# Side-chain substitutions in a minibinder against BolA

The target was BolA from Gammaproteobacteria: MVTTHDIKQWIETGLSESRVISAEGDGHHFEAVVLCPTFEGQTALTRHRLVYNALGSHMQSDIHALSLKTYTPDEYERG

The starting design was a 66-residue, three-helix minibinder: NIVDRIIEIMLELPPEMSGDQLKAIYDFLKDFKEKAKLSKKEIKQLEELFDFMEELIGIAEAKANQ

Predicted structure:
Amino acid sequence: MVTTHDIKQWIETGLSESRVISAEGDGHHFEAVVLCPTFEGQTALTRHRLVYNALGSHMQSDIHALSLKTYTPDEYERG
Amino acid sequence: NIVDRIIEIMLELPPEMSGDQLKAIYDFLKDFKEKAKLSKKEIKQLEELFDFMEELIGIAEAKANQ
């Protein structure tokens, strides 16, 4: 069974400098909040693609459904 | 801009959408791109969205084959 710890570990391993500050889920549907300084200057769409690419085959084989919120650390601190 | 809103909606859609549902939206947006009066920025934004949707369709189809 996939856990929120798995989601955090996979994203942080696959996307350099990223930090998952919140991960929620029920084993099937997951929501993650991802901070990464390299998101600076990138659109929400590009940020989503970077996280999907970092997860790779986990998106196909392990993760049934994933919803994302993406920020730079600066964006998150201001909010 | 209308394309900003389309992208927002697409990113909020249920992540478990089927490949067929994604293809239907993809085809609709392709037709929209051809018929609408869009700026160069809006066209570029849609082309990026199409690339992402192609990835999502591939993921959904791979899941369906498992």

The site on BolA ran from T43 along a helical face bearing L45, H48, R49 and Y52, then past M59 and Q60 and through a short loop to a strand at A65–S67. In the starting model, binder residues I7, L11, L49 and F52 gathered around target L45. Binder P15 lay against the strand, while helix 3 stretched past target Y52 toward Q60.

All structures and effects on binding described here were computed, and none was tested experimentally.

## Step 1: L49E

L49E, in binder helix 3, ranked far worse than the starting design. The leucine had rested against target L45, and with glutamate the complex could not be modeled reliably. Placing a charge in this hydrophobic cluster was the likely cost.

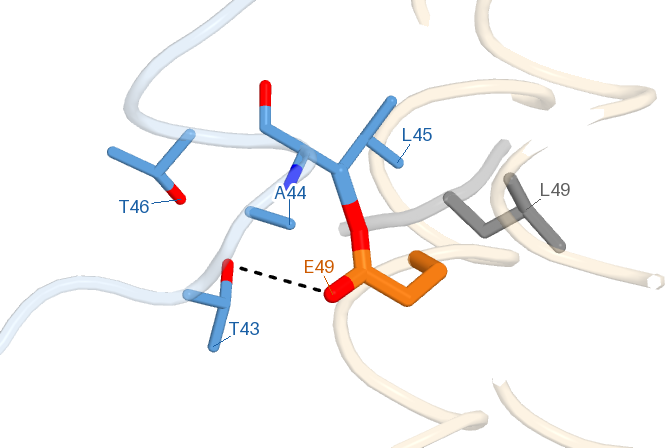
Binder L49E near target T43, A44, L45 and T46, with the old side chain gray, the new one orange and target residues blue. Here and below, any dashes link polar atoms that lie close in one sampled model; the text goes by what most predictions agree on, which may be fewer bonds.

## Step 2: P15W and E55Q

P15W in helix 1 and E55Q in helix 3 together outperformed the starting design in silico, and both were carried forward. Tryptophan kept proline's contacts with target A65 and L66, reached Y52 and M59, and hydrogen-bonded to the L66 backbone. Glutamine traded a salt bridge with target R49 for simple contact and a hydrogen bond to N53.

Elsewhere, binder E48 gained a hydrogen bond to target T43, binder L56 and I59 left target Y52, and binder K63 lost its bond to the target M59 backbone. The large indole ring plausibly filled space that proline could not, though this step did not separate the two substitutions.

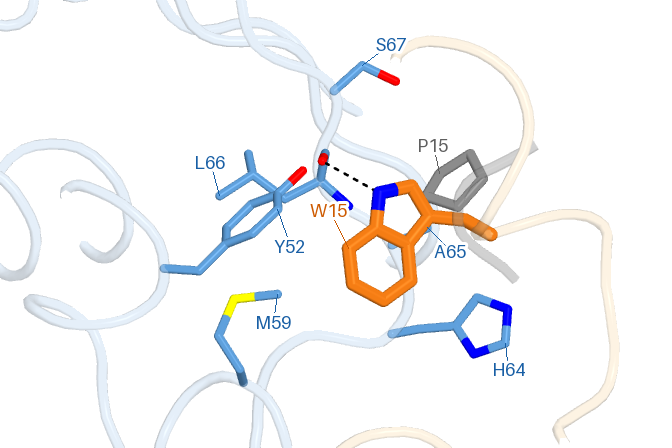
Binder P15W beside target Y52, M59, A65 and L66.

## Step 3: I59N

With I59N in helix 3, predicted binding was weaker than for the best design so far. Asparagine still met target M59 and added Q60, but binder W15 lost target Y52, M59 and its bond to L66. Despite new contacts elsewhere, a polar residue here seemed to unsettle the tryptophan's hydrophobic surroundings.

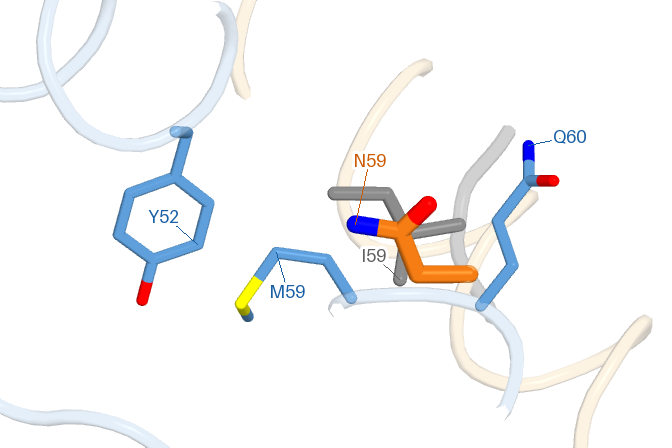
Binder I59N with target Y52, M59 and Q60.

## Step 4: F28R

F28R, in helix 2, ranked better and joined P15W and E55Q in the best design so far. Neither side chain made lasting contact with BolA, although binder L56 returned to target Y52. An indirect effect on the helical bundle was possible, but the contacts did not establish a cause.

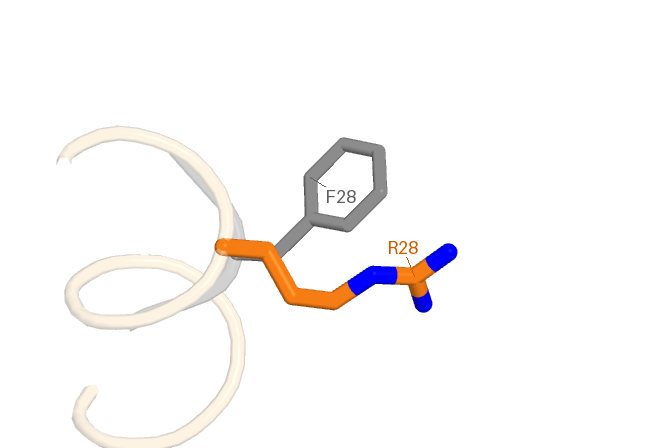
Binder F28R, with no target residue near enough to draw.

## Step 5: W15P

The reversion W15P underperformed in silico. Proline touched target A65 and L66 but gave up Y52, M59 and the backbone hydrogen bond. Binder I59 picked up target Y52 and Q60, apparently without making up the loss. Because binder Q55 remained, this comparison isolated a predicted benefit of the tryptophan.

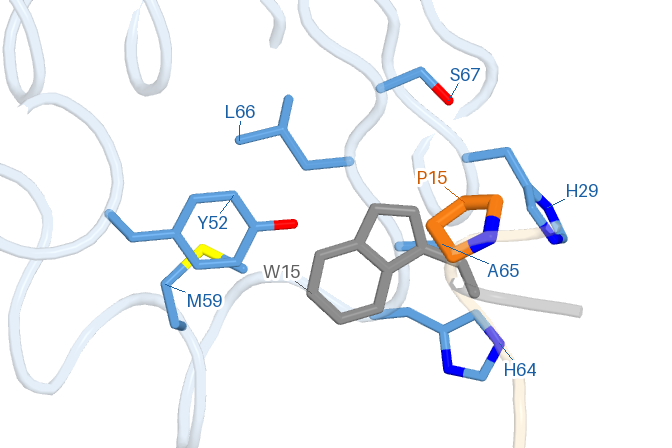
Binder W15P beside target Y52, M59, A65 and L66.

## Step 6: K63Y

The K63Y variant, altered late in helix 3, was predicted to bind more weakly. Lysine had touched target Q60 and H64 and hydrogen-bonded to the backbone of I63 and H64; tyrosine kept only contact with H64. Binder W15 also shifted from target Y52 and M59 toward H29 and S67. A flexible chain ending in an amine probably suited this loop's backbone carbonyls better than a rigid ring.

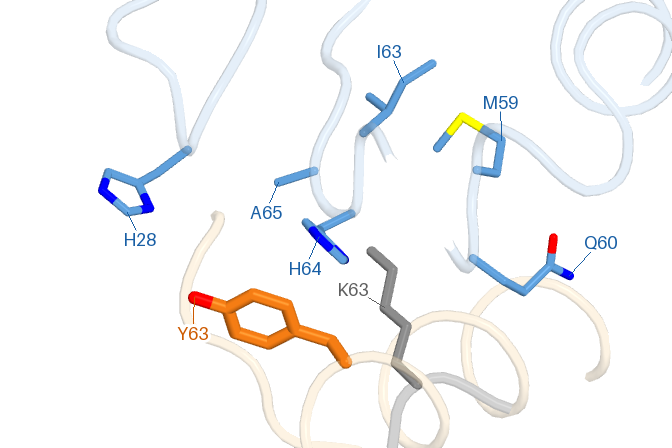
Binder K63Y near target Q60, I63 and H64.

## Step 7: E48L

E48L, in helix 3, made predicted binding much weaker. Glutamate had hydrogen-bonded to target T43 and T46 while lying against T43 and L45. Leucine only grazed L45, and its side chain's inability to accept hydrogen bonds likely explained the drop.

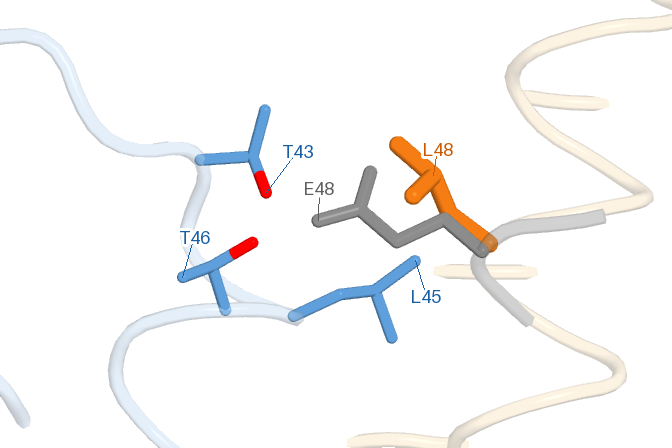
Binder E48L with target T43, L45 and T46.

## Step 8: K63H

K63H ranked far worse than the best design so far. Histidine bonded to the target backbone at M59 and I63, where lysine had used I63 and H64. Binder W15 lost target M59 and its bond to L66, and binder E48 lost its bond to target T43. Since histidine itself stayed well engaged, these indirect losses may have mattered more.

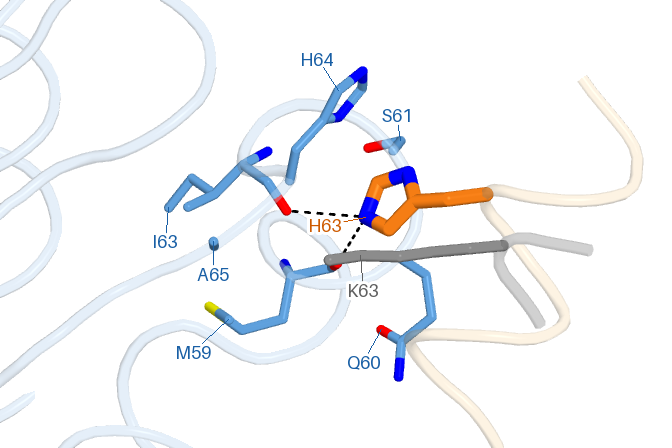
Binder K63H among target M59, Q60, S61, I63 and H64.

## Step 9: I59N

I59N, now in a design carrying R28, again underperformed in silico. Asparagine preserved isoleucine's contact with target M59, yet binder W15 once more parted from target Y52 and M59. Binder E48 also lost its bond to target T43.

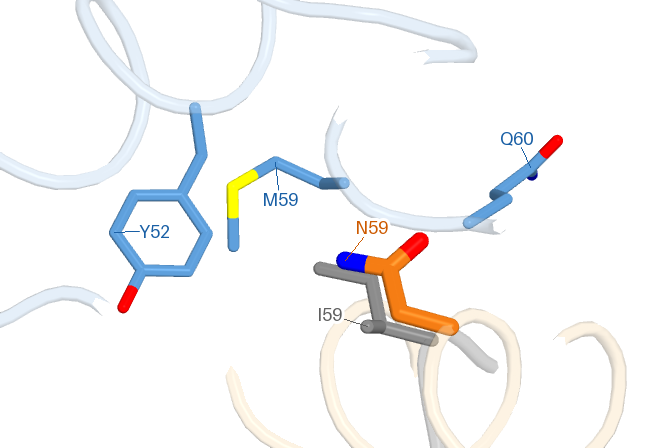
Binder I59N beside target Y52, M59 and Q60.

## Step 10: E48M

With E48M, the design was predicted to bind much more weakly. Methionine only brushed target T43, L45 and T46, making neither of glutamate's hydrogen bonds, and binder W15 lost target M59. Length and flexibility were apparently no replacement for a carboxylate beside the threonines.

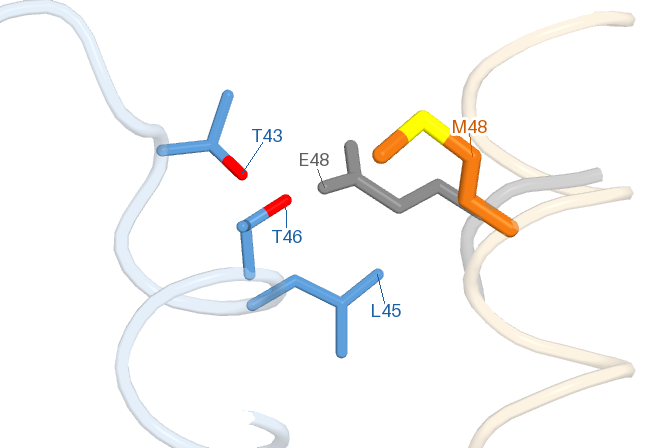
Binder E48M near target T43, L45 and T46.

## Step 11: W15P and E48D

Combining W15P with E48D gave a design that ranked worse. Proline again reached only target A65 and L66. Aspartate kept the negative charge but made just marginal contact with target L45 and R49, presumably being too short to bond to the threonines. W15P alone had also ranked worse, so aspartate's share remained uncertain.

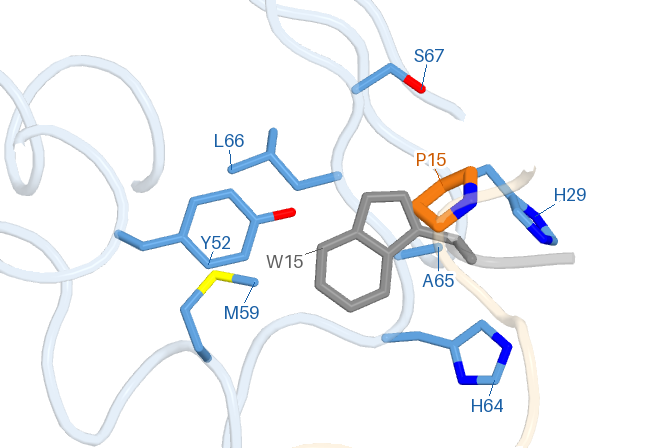
Binder W15P with target Y52, M59, A65 and L66.

## Step 12: E16G and E48D

E16G in helix 1, paired with E48D, underperformed by a wide margin in silico. Binder E16 had held no stable contact, and glycine only skimmed target H64 and A65. Aspartate again missed the threonines, binder I7 lost target L45, and binder W15 lost target Y52 and M59. Glycine may have loosened helix 1, but neither substitution was tested alone.

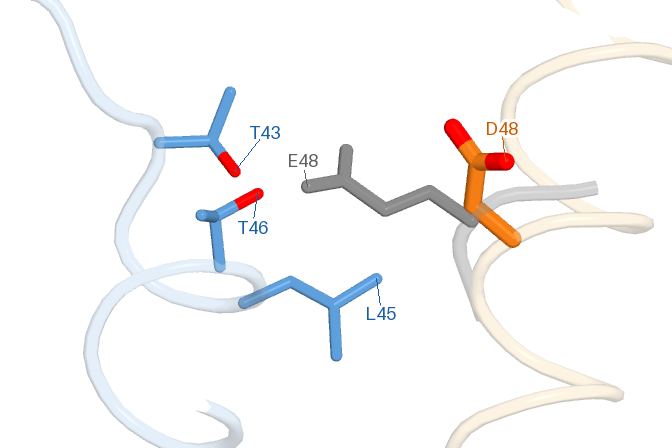
Binder E48D beside target T43, L45 and T46.

## Step 13: L56W

Predicted binding was far weaker with L56W in helix 3. Leucine had sat against target Y52, whereas tryptophan found no consistent partner on BolA. Binder W15 also lost target A65, and binder Q55 lost target R49. The ring was probably too bulky for this position.

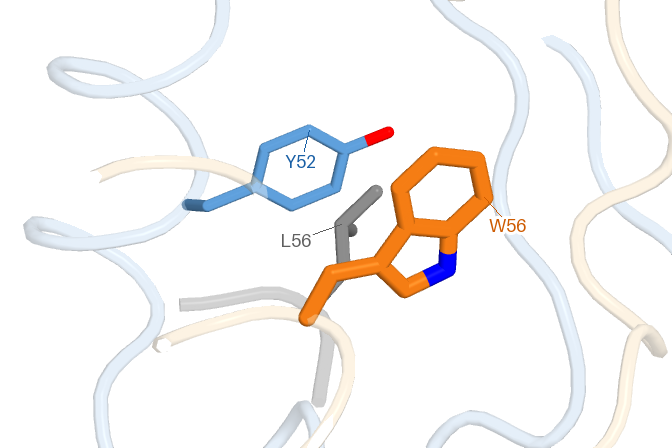
Binder L56W next to target Y52.

## Step 14: P14F and W15P

P14F and W15P, neighbors in helix 1, together ranked about level with the best design so far and were not kept. Position 14 had no lasting target contact before or after, and P15 met only target L66 and S67. Comparison with step 5 suggested that phenylalanine offset the loss of tryptophan, for reasons the contacts did not reveal.

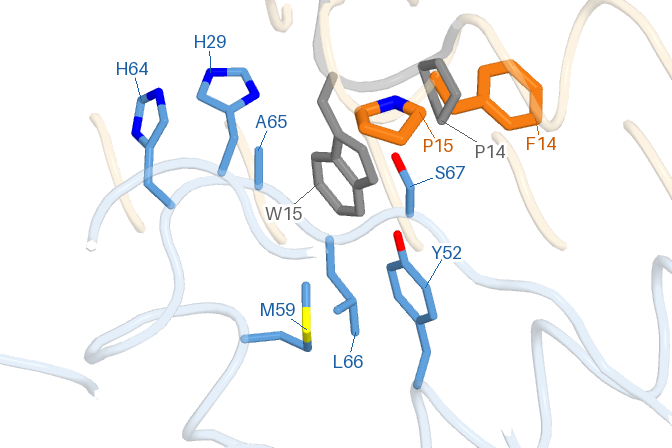
Binder P14F and W15P near target Y52, M59, L66 and S67.

## Step 15: L56P

L56P ranked far worse. Leucine had supplied a contact with target Y52, and the proline variant yielded no dependable bound arrangement. Lacking the backbone NH needed for helical hydrogen bonding, proline probably distorted helix 3.

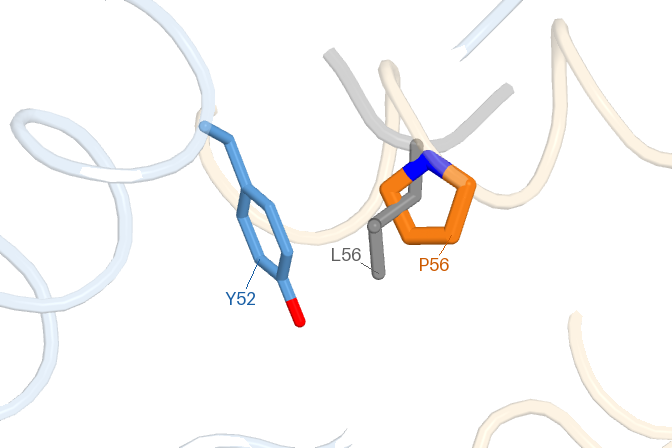
Binder L56P beside target Y52.

## Step 16: N1S and I59N

N1S at the binder's amino terminus, together with I59N, weakened predicted binding. Neither residue at position 1 engaged BolA steadily. N59 touched target M59 and Q60, while binder W15 lost target Y52, M59 and its bond to L66. The resemblance to step 3 pointed to I59N as the likely cause.

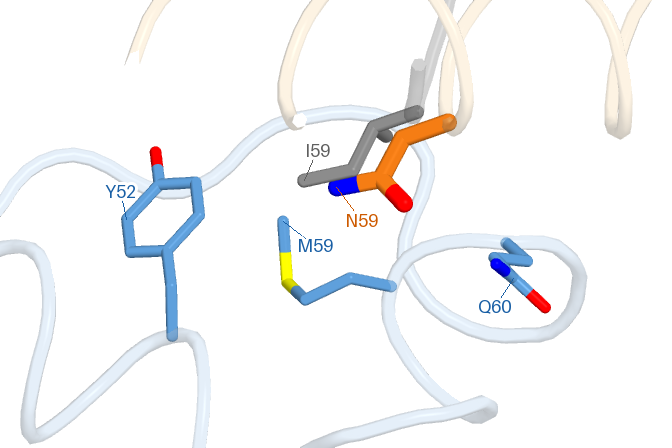
Binder I59N near target Y52, M59 and Q60.

## Step 17: W15P and I25Q

W15P combined with I25Q in helix 2 underperformed heavily in silico. Proline again forfeited target Y52, M59 and the L66 hydrogen bond, while position 25 had no persistent target contact in either form. The drop exceeded that of W15P alone, perhaps because glutamine disturbed the binder's own packing; the interface contacts did not explain the difference.

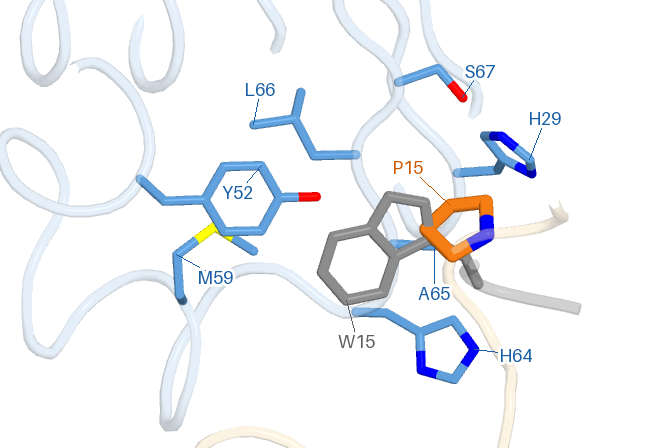
Binder W15P among target Y52, M59, A65 and L66.

## Step 18: Q55T

With Q55T in helix 3, the design was predicted to bind more tightly, and the substitution was kept. Glutamine had lain against target R49 and hydrogen-bonded to N53, whereas threonine made only glancing contact with target R49, Y52 and N53. Its own contacts therefore did not account for the gain, though a smaller side chain may have let its neighbors settle.

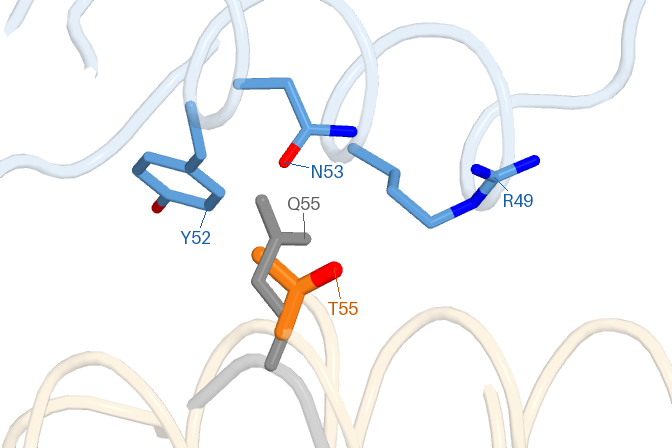
Binder Q55T with target R49, Y52 and N53.

## The design with P15W, F28R and E55T

The best design overall had this sequence: NIVDRIIEIMLELPWEMSGDQLKAIYDRLKDFKEKAKLSKKEIKQLEELFDFMETLIGIAEAKANQ

It ranked far better than the start, and its interface was predicted with confidence. In this model, binder W15 also hydrogen-bonded to target Y52, binder D51 lay against target R49, and binder K63 bonded to the target backbone at M59 and I63.

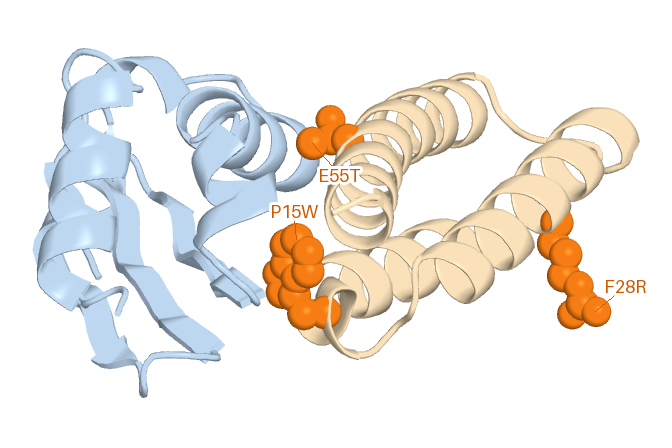
The final complex, with BolA pale blue, the binder pale orange and side chains that differ from the start as orange spheres.

## What the predictions favored against BolA

The predictions favored two hydrophobic patches. Binder I7, L11, L49 and F52 surrounded target L45, although only position 49 was varied. Around target Y52 and M59, the preferred binder residues were leucine at 56, isoleucine at 59 and tryptophan at 15, which also reached the target L66 backbone.

Polar anchors flanked these patches. Glutamate was favored at binder position 48, by target T43 and T46, and lysine at binder position 63, by the target's loop backbone. Threonine at 55 and arginine at 28 improved predicted binding with little or no direct contact.

The models argued against a negative charge at binder position 49, hydrophobic replacements at 48, tryptophan or proline at 56, asparagine at 59 and aromatic rings at 63. Proline at 15 kept pace only alongside F14. Aspartate at 48, glycine at 16 and glutamine at 25 also looked unfavorable, but each was tried only in combination.